The target was the dephospho-CoA kinase GrpB from Piscirickettsia, possibly a single domain of it. The site was a mostly helical surface, rich in polar and charged side chains with aromatics among them, and the binder was a helical 86-residue minibinder.

Target: MINLIPYNSSWPTLYQQEKIVLLKHINHWINTIEHIGSTSVPKLTAKPIIDILIGVESLKVADQYIIPTITKLNYSYIAKYEKELPERRYFQCLNHQRQHTHHIHLVETTSDFYKSHLLFRDYLRAHPRVAKQYAQHKLKLAPQFTDSNEYAQAKTHFIQETLRQARQ

Starting binder, and the first lead: QFLSAEELMAMSEEERQKYVSMLFKILFESDGDEEDEEAQEIYKILAELAKAEAKAAKKKGKSSKEFLYLMASWGGDDADDDDFVQ

The two are predicted to dock like this:
Amino acid sequence: MINLIPYNSSWPTLYQQEKIVLLKHINHWINTIEHIGSTSVPKLTAKPIIDILIGVESLKVADQYIIPTITKLNYSYIAKYEKELPERRYFQCLNHQRQHTHHIHLVETTSDFYKSHLLFRDYLRAHPRVAKQYAQHKLKLAPQFTDSNEYAQAKTHFIQETLRQARQ
Amino acid sequence: QFLSAEELMAMSEEERQKYVSMLFKILFESDGDEEDEEAQEIYKILAELAKAEAKAAKKKGKSSKEFLYLMASWGGDDADDDDFVQ
Repeated sequence: MINLIPYNSSWPTLYQQEKIVLLKHINHWINTIEHIGSTSVPKLTAKPIIDILIGVESLKVADQYIIPTITKLNYSYIAKYEKELPERRYFQCLNHQRQHTHHIHLVETTSDFYKSHLLFRDYLRAHPRVAKQYAQHKLKLAPQFTDSNEYAQAKTHFIQETLRQARQ
Repeated sequence: QFLSAEELMAMSEEERQKYVSMLFKILFESDGDEEDEEAQEIYKILAELAKAEAKAAKKKGKSSKEFLYLMASWGGDDADDDDFVQ
């Protein structure tokens, strides 16, 4: 079941709190740290997971120094998607109830991943009607699927079309 | 009158994408009104198309690489252990 809740105005604060913790340990090696994903867009219904985008100049530095450091901060390093998405390093943090609270996406700042996720966030922030439509898409589409891949494909259609409009 | 998912799957991928883009233009201009009958029909078509595309990707394998890339990139808030609600 997809757990979508109304926008929680505390989500930006939760991001800032985690950003402070992360920067204490990794600031030396990174160029940027950003709040992304649906919780970064005001009034957007979302799963209550704080998505964090970390931009670096080189994944070689990340592999050598950042991954071990983040893993010591109560994050699990998730490598299973790297075959399909070799440009990203991915981490998950869970609370005591084993609920996902934070996800970290670590990429080079020149990557399509970096540019596209920020563009999508920024476009939704600038176009509240589109953000509302994204929330409605998720809520109306989720019940029609028993297969998560089919749902993800339908959601991806919206994301791709939004990016096409943003790039015009 | 909108084409069905079956009719859309019979098109080339390029033609299908153009049609999907047109559907989203209509949705973006509709203000997202939940009572809009045209928007409701478009959501239904998009859902059926996603099902057909996923099924075709499993059969061919080729589309599953692109699908997995998109899933890895954009599916994170729904994908791993939380496919469907309660």

All structures and binding outcomes here were computed, and none has been measured.

The first mutant was G75D+D83N. Binder G75 had no steady contact, and D83 lay against target S148. The pair seemed to leave predicted affinity about intact. D75 formed salt bridges with target K138 and K155, but N83 made no lasting contact and the binder shifted, so gains and losses may have cancelled.

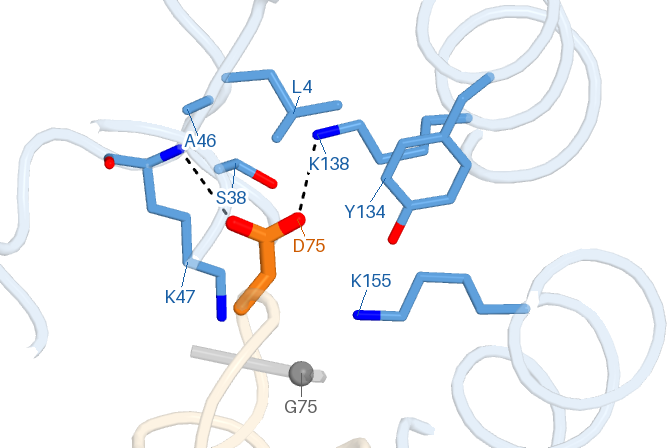
G75D near target K47, K138 and K155, with the old side chain gray, the new one orange and target residues blue. Only one of the repeated predictions is pictured each time, with dashes for its possible hydrogen bonds; some don't hold up in repeat predictions, and the text doesn't count them.

In E53H+S73W, binder E53 had hydrogen-bonded to target Q153 and H157, and S73 had a backbone hydrogen bond with target H117. Adding these mutations was predicted to make binding far weaker. No reliable complex emerged, so lost hydrogen bonds and tryptophan's bulk were only possible causes.

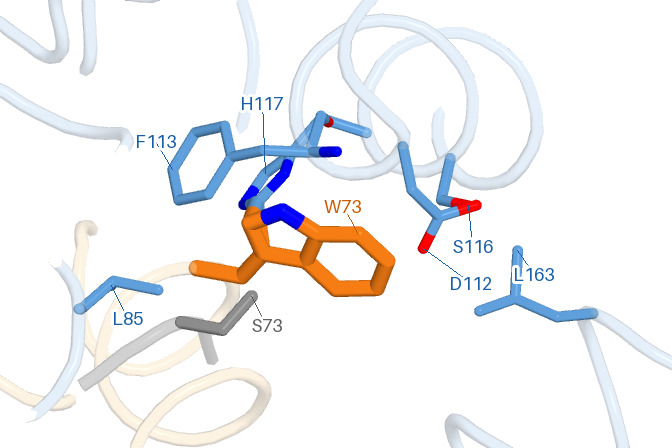
S73W near target F113, S116 and H117.

S21K+L27V+A47R+Q86E replaced binder residues that had, respectively, hydrogen-bonded to target E161 and R164, grazed Q133, rested on Q144 and F145, and touched M1. Predicted affinity was greatly reduced, and the binder found no dependable placement. Lysine near target R164 or a long arginine in alanine's space could have been responsible.

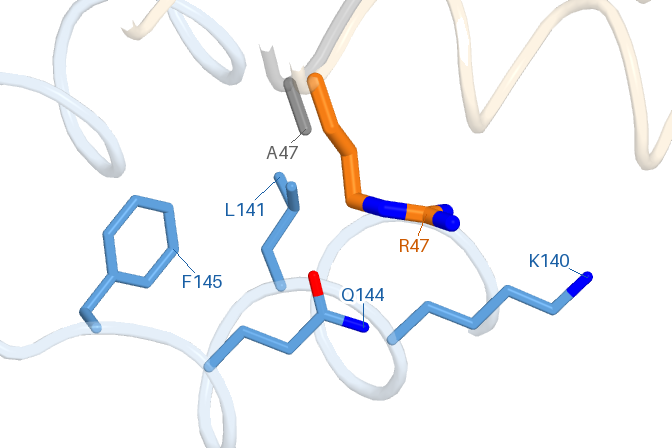
A47R near target K140, L141, Q144 and F145.

S21D+A50R changed the same serine and binder A50, which nestled against target F145, Q153 and A154. With both, the modelled complex was far less stable and had no trustworthy geometry. Arginine probably overfilled the space at 50, though the aspartate could not be cleared.

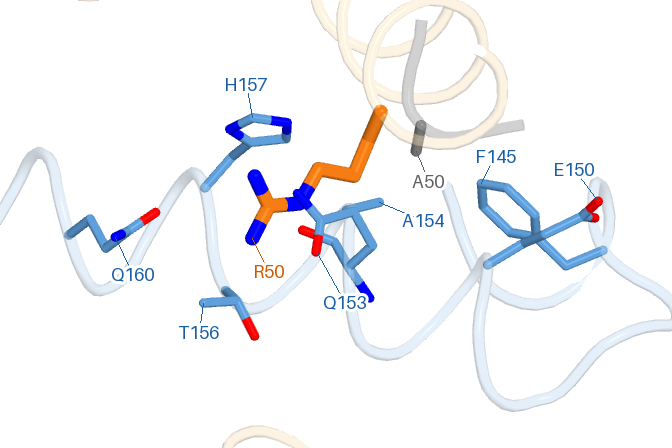
A50R near target F145, Q153 and A154.

In D83G+F84K, binder D83 had touched target S148, while F84 had no steady partner. Predicted affinity seemed largely intact. G83 lost the contact and K84 only brushed target Q92, suggesting that this end of the binder contributed little.

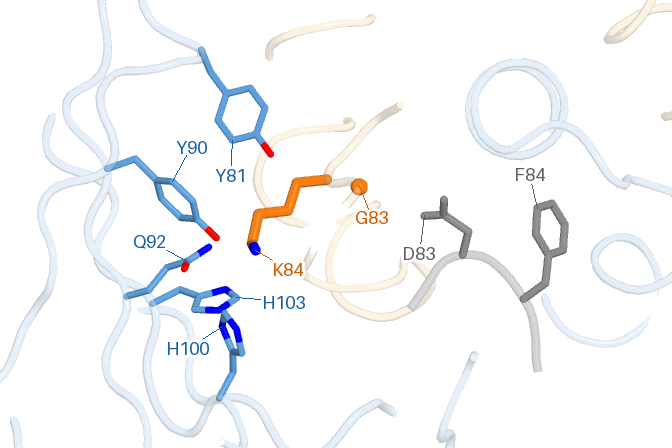
F84K and D83G near target Y81, Y90 and Q92.

S21E+V85R altered the binder serine bonded to target E161 and R164, and a valine lying against target M1. Binding was expected to be much the same. E21 formed a salt bridge with target R164, plausibly replacing the serine's hydrogen bonds, and R85 found no partner.

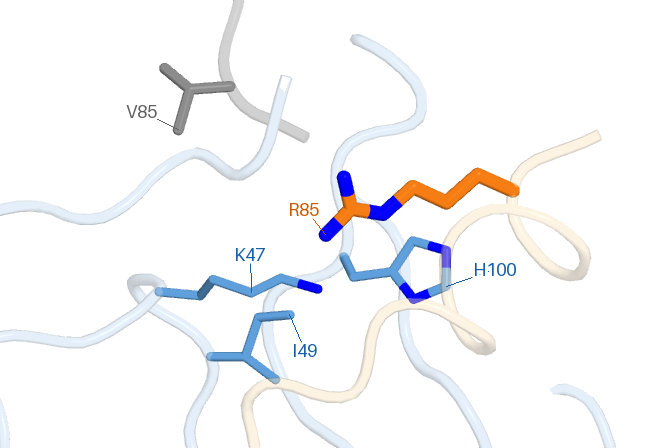
V85R near target K47, I49 and H100.

Next came F24Y+E34Y+L68Y+D80S. Binder F24 sat among target H137, H157, F158 and E161, while E34 grazed target K140, L68 met E84 and D80 met Y81. Computed affinity was essentially unchanged. Y24 kept the ring's contacts and added hydrogen bonds to target H137 and the F158 backbone. Y34 reached target Q136 and K140, Y68 stayed on E84, and S80 let go. The extra contacts brought no clear net gain.

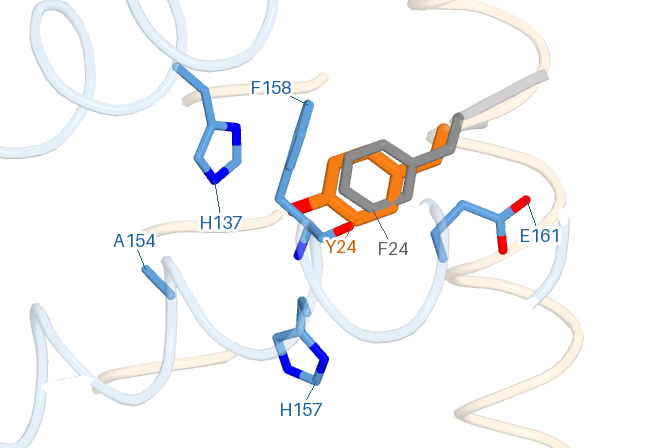
F24Y near target H137, H157, F158 and E161.

A47F+E53H changed the binder alanine facing target Q144 and F145 and the glutamate bonded to target Q153 and H157. The complex was predicted to be less stable, and no convincing arrangement was found. E53H had now appeared in two losing mutants, although phenylalanine might also have been too large at 47.

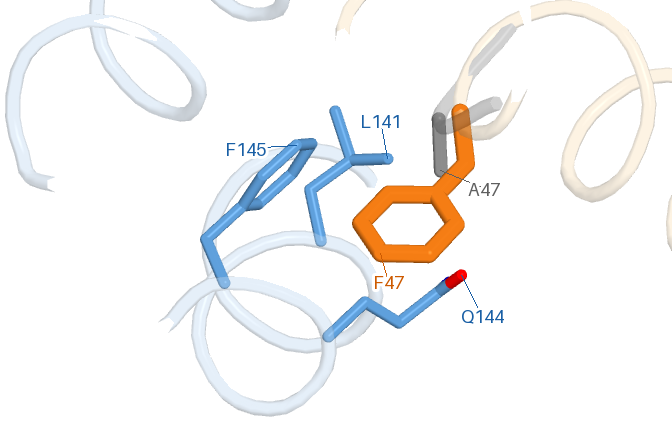
A47F near target L141, Q144 and F145.

F24I+G32R+E53Y+D83L altered binder F24 and E53, both touching target H157, along with G32, backbone-bonded to target Q136, and D83, beside target S148. The set seemed to diminish predicted affinity. In a shifted pose, I24 kept only target F158 and E161, Y53 leaned on Q153 without hydrogen bonds, R32 skimmed Q136, and L83 reached Y81 and N149. Neither 24 nor 53 still held target H157, a plausible cause.

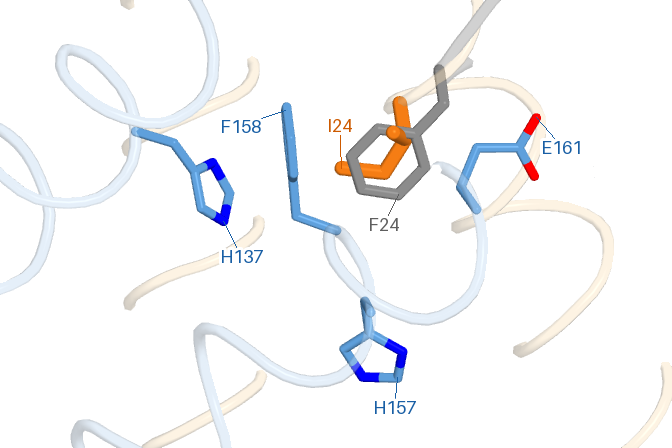
F24I near target H137, H157, F158 and E161.

In A50K+F84M, binder A50 had fitted against target F145, Q153 and A154, and F84 had no lasting contact. Adding the pair was expected to make binding far weaker, and no credible complex formed. Since position 84 had already accepted lysine, suspicion fell on 50, where both long, positive replacements had accompanied large losses.

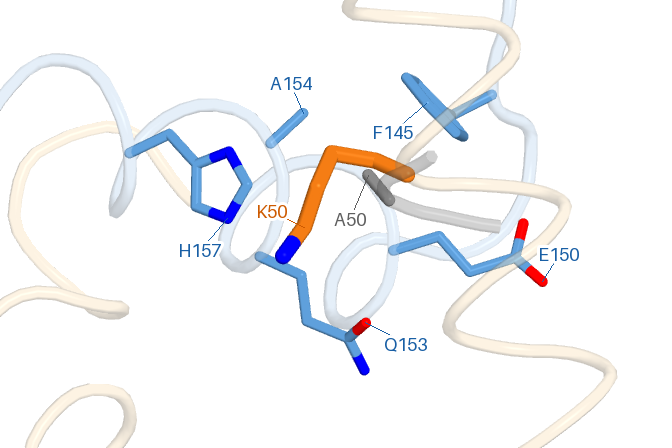
A50K near target F145, Q153 and A154.

The next mutant was Q17E+S21T+D82N+Q86A. Binder Q17 had no steady partner, S21 bonded to target E161 and R164, D82 paired with target K47, and Q86 touched target M1. Predicted affinity stayed about level. T21 kept both hydrogen-bond partners, presumably through its hydroxyl, while the other three made no steady contact in a shifted pose. The salt bridge to target K47 looked dispensable.

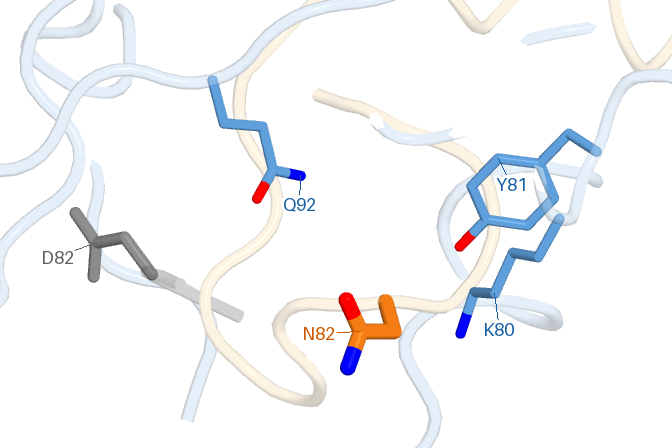
D82N near target K80, Y81 and Q92.

In L27S+F67Q, binder L27 had skimmed target Q133, and F67 had covered target N149 and Q153. With these mutations, the modelled complex was about as stable as before. S27 only grazed target H137, while Q67 hydrogen-bonded to target Q153, so this polar patch apparently did not need a ring.

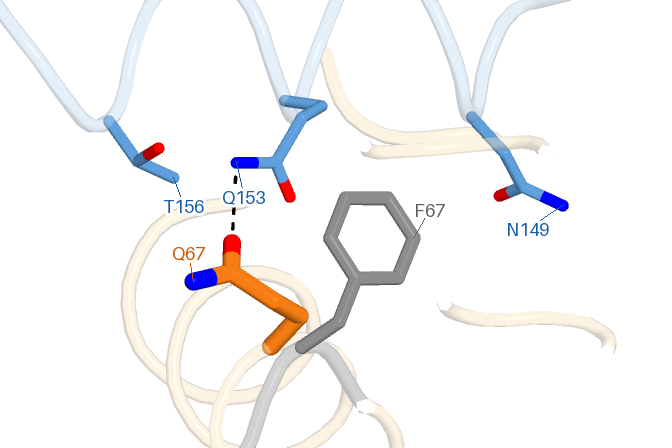
F67Q near target N149, Q153 and T156.

M71K+W74S replaced binder M71, on target A152, and W74, which spread across target S116, H117, F120, I159 and L163. The pair seemed to leave predicted affinity roughly intact. The binder shifted, S74 made no steady contact, and K71 brushed target Y81 and N149. The contacts did not explain why losing so much packing cost so little.

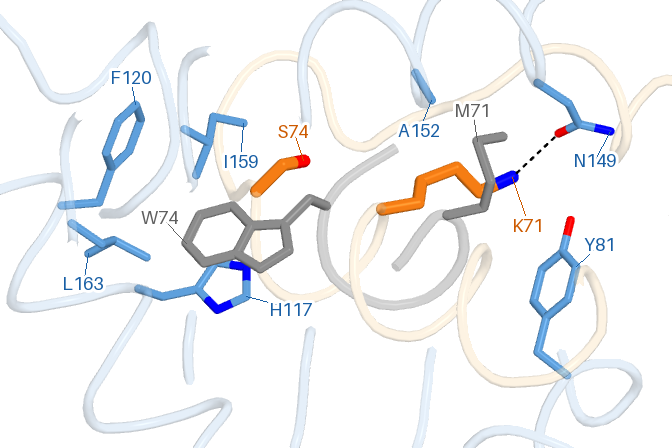
W74S and M71K near target H117, F120, A152 and I159.

A47V+A54V changed two alanines on the binder's third helix, A47 against target Q144 and F145, and A54 against target E150. Binding was predicted to be far tighter, and this mutant became the current lead. V47 lay against target K140, L141 and Q144, and V54 against F145, E150 and Q153. The binder also shifted, bringing its F28 onto target V130 and T162. Compact, branched side chains probably filled space that alanine left open, though neither valine was tested alone.

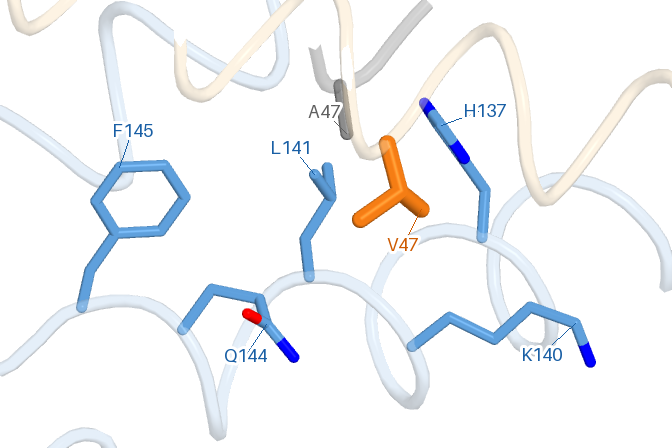
A47V near target K140, L141, Q144 and F145.

G32P+Y69W+S73Q+A79E was built on that lead. Binder G32 had grazed target Q133 and Q136, and Y69 had grazed target L85 and D112. S73 had a backbone bond with target H117, and A79 touched target H100. Predicted affinity was reduced. W69 settled on target L85 and Q73 on F113 and H117, while P32 and E79 made only glancing contacts. Binder Q17, L27 and F28 lost their links to target E161, Q133 and T162, respectively, perhaps because proline constrained the loop following their helix.

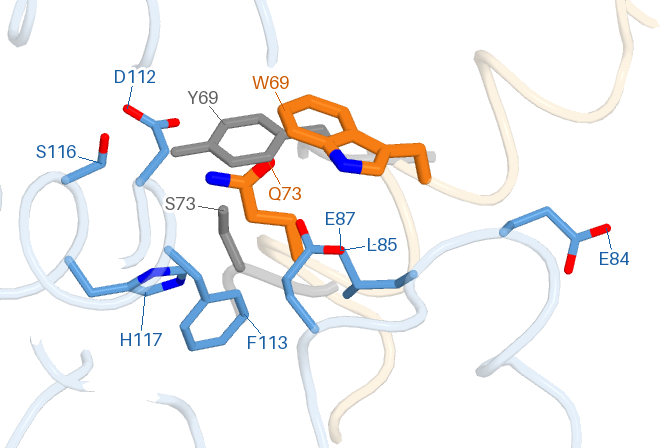
S73Q and Y69W near target L85, F113 and H117.

In A10K+I26K+D31E+D80N, only binder D31 had been touching the target, lightly, at R129 and Q133. With these mutations, the complex was predicted to be more stable, and the mutant became the current lead. E31 formed a salt bridge with target R129, N80 brushed S148 and N149, and neither lysine made steady contact. Glutamate's longer reach was the likeliest explanation, but it was not isolated.

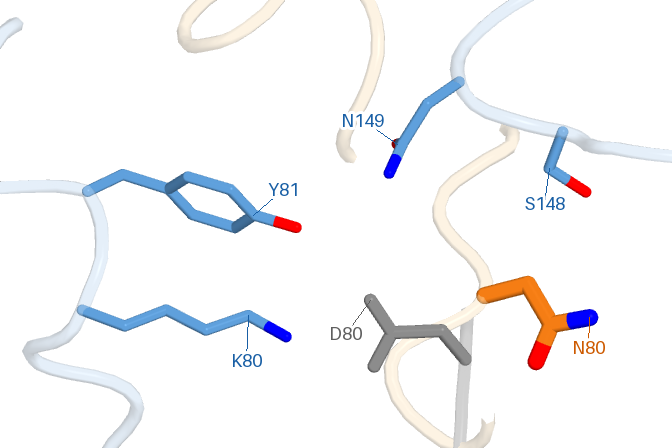
D80N near target Y81, S148 and N149.

That last mutant, carrying A10K+I26K+D31E+A47V+A54V+D80N, was the best overall and was predicted to bind far better than the start.

Final binder: QFLSAEELMKMSEEERQKYVSMLFKKLFESEGDEEDEEAQEIYKILVELAKAEVKAAKKKGKSSKEFLYLMASWGGDDANDDDFVQ

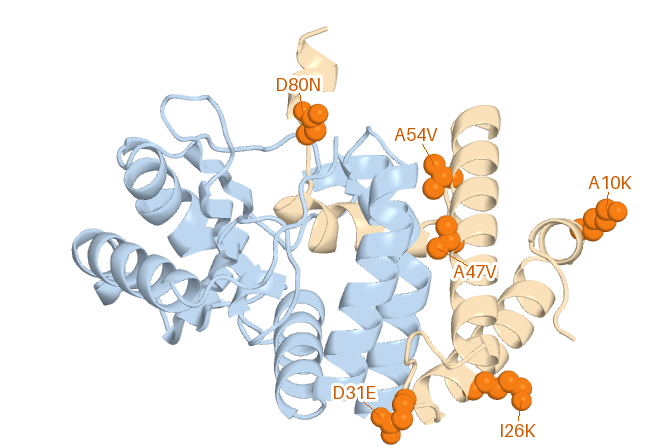
The final complex, with the target pale blue, the binder pale orange and side chains that differ from the start as orange spheres.

The predictions favored a close fit between the binder's third helix and the target surface around L141, F145 and A154. That meant valines at binder 47 and 54 and a small alanine at 50. They also favored an aromatic ring at binder 24, against target H157 and F158, and the best design set F28 against target V130, F158 and T162. Around this packing, the preferred polar groups were glutamate at binder 53 for target H157, glutamate at 31 for target R129, and serine, threonine or glutamate at 21 near target E161 and R164.

Binder 67, 71, 74 and the tail tolerated change, and added contacts along that part of the chain were no guarantee of a predicted gain. The choices to avoid were arginine or lysine at binder 50, arginine or phenylalanine at 47, aromatic replacements at 53, and possibly the loss of glycine at 32, although each was seen only alongside other mutations.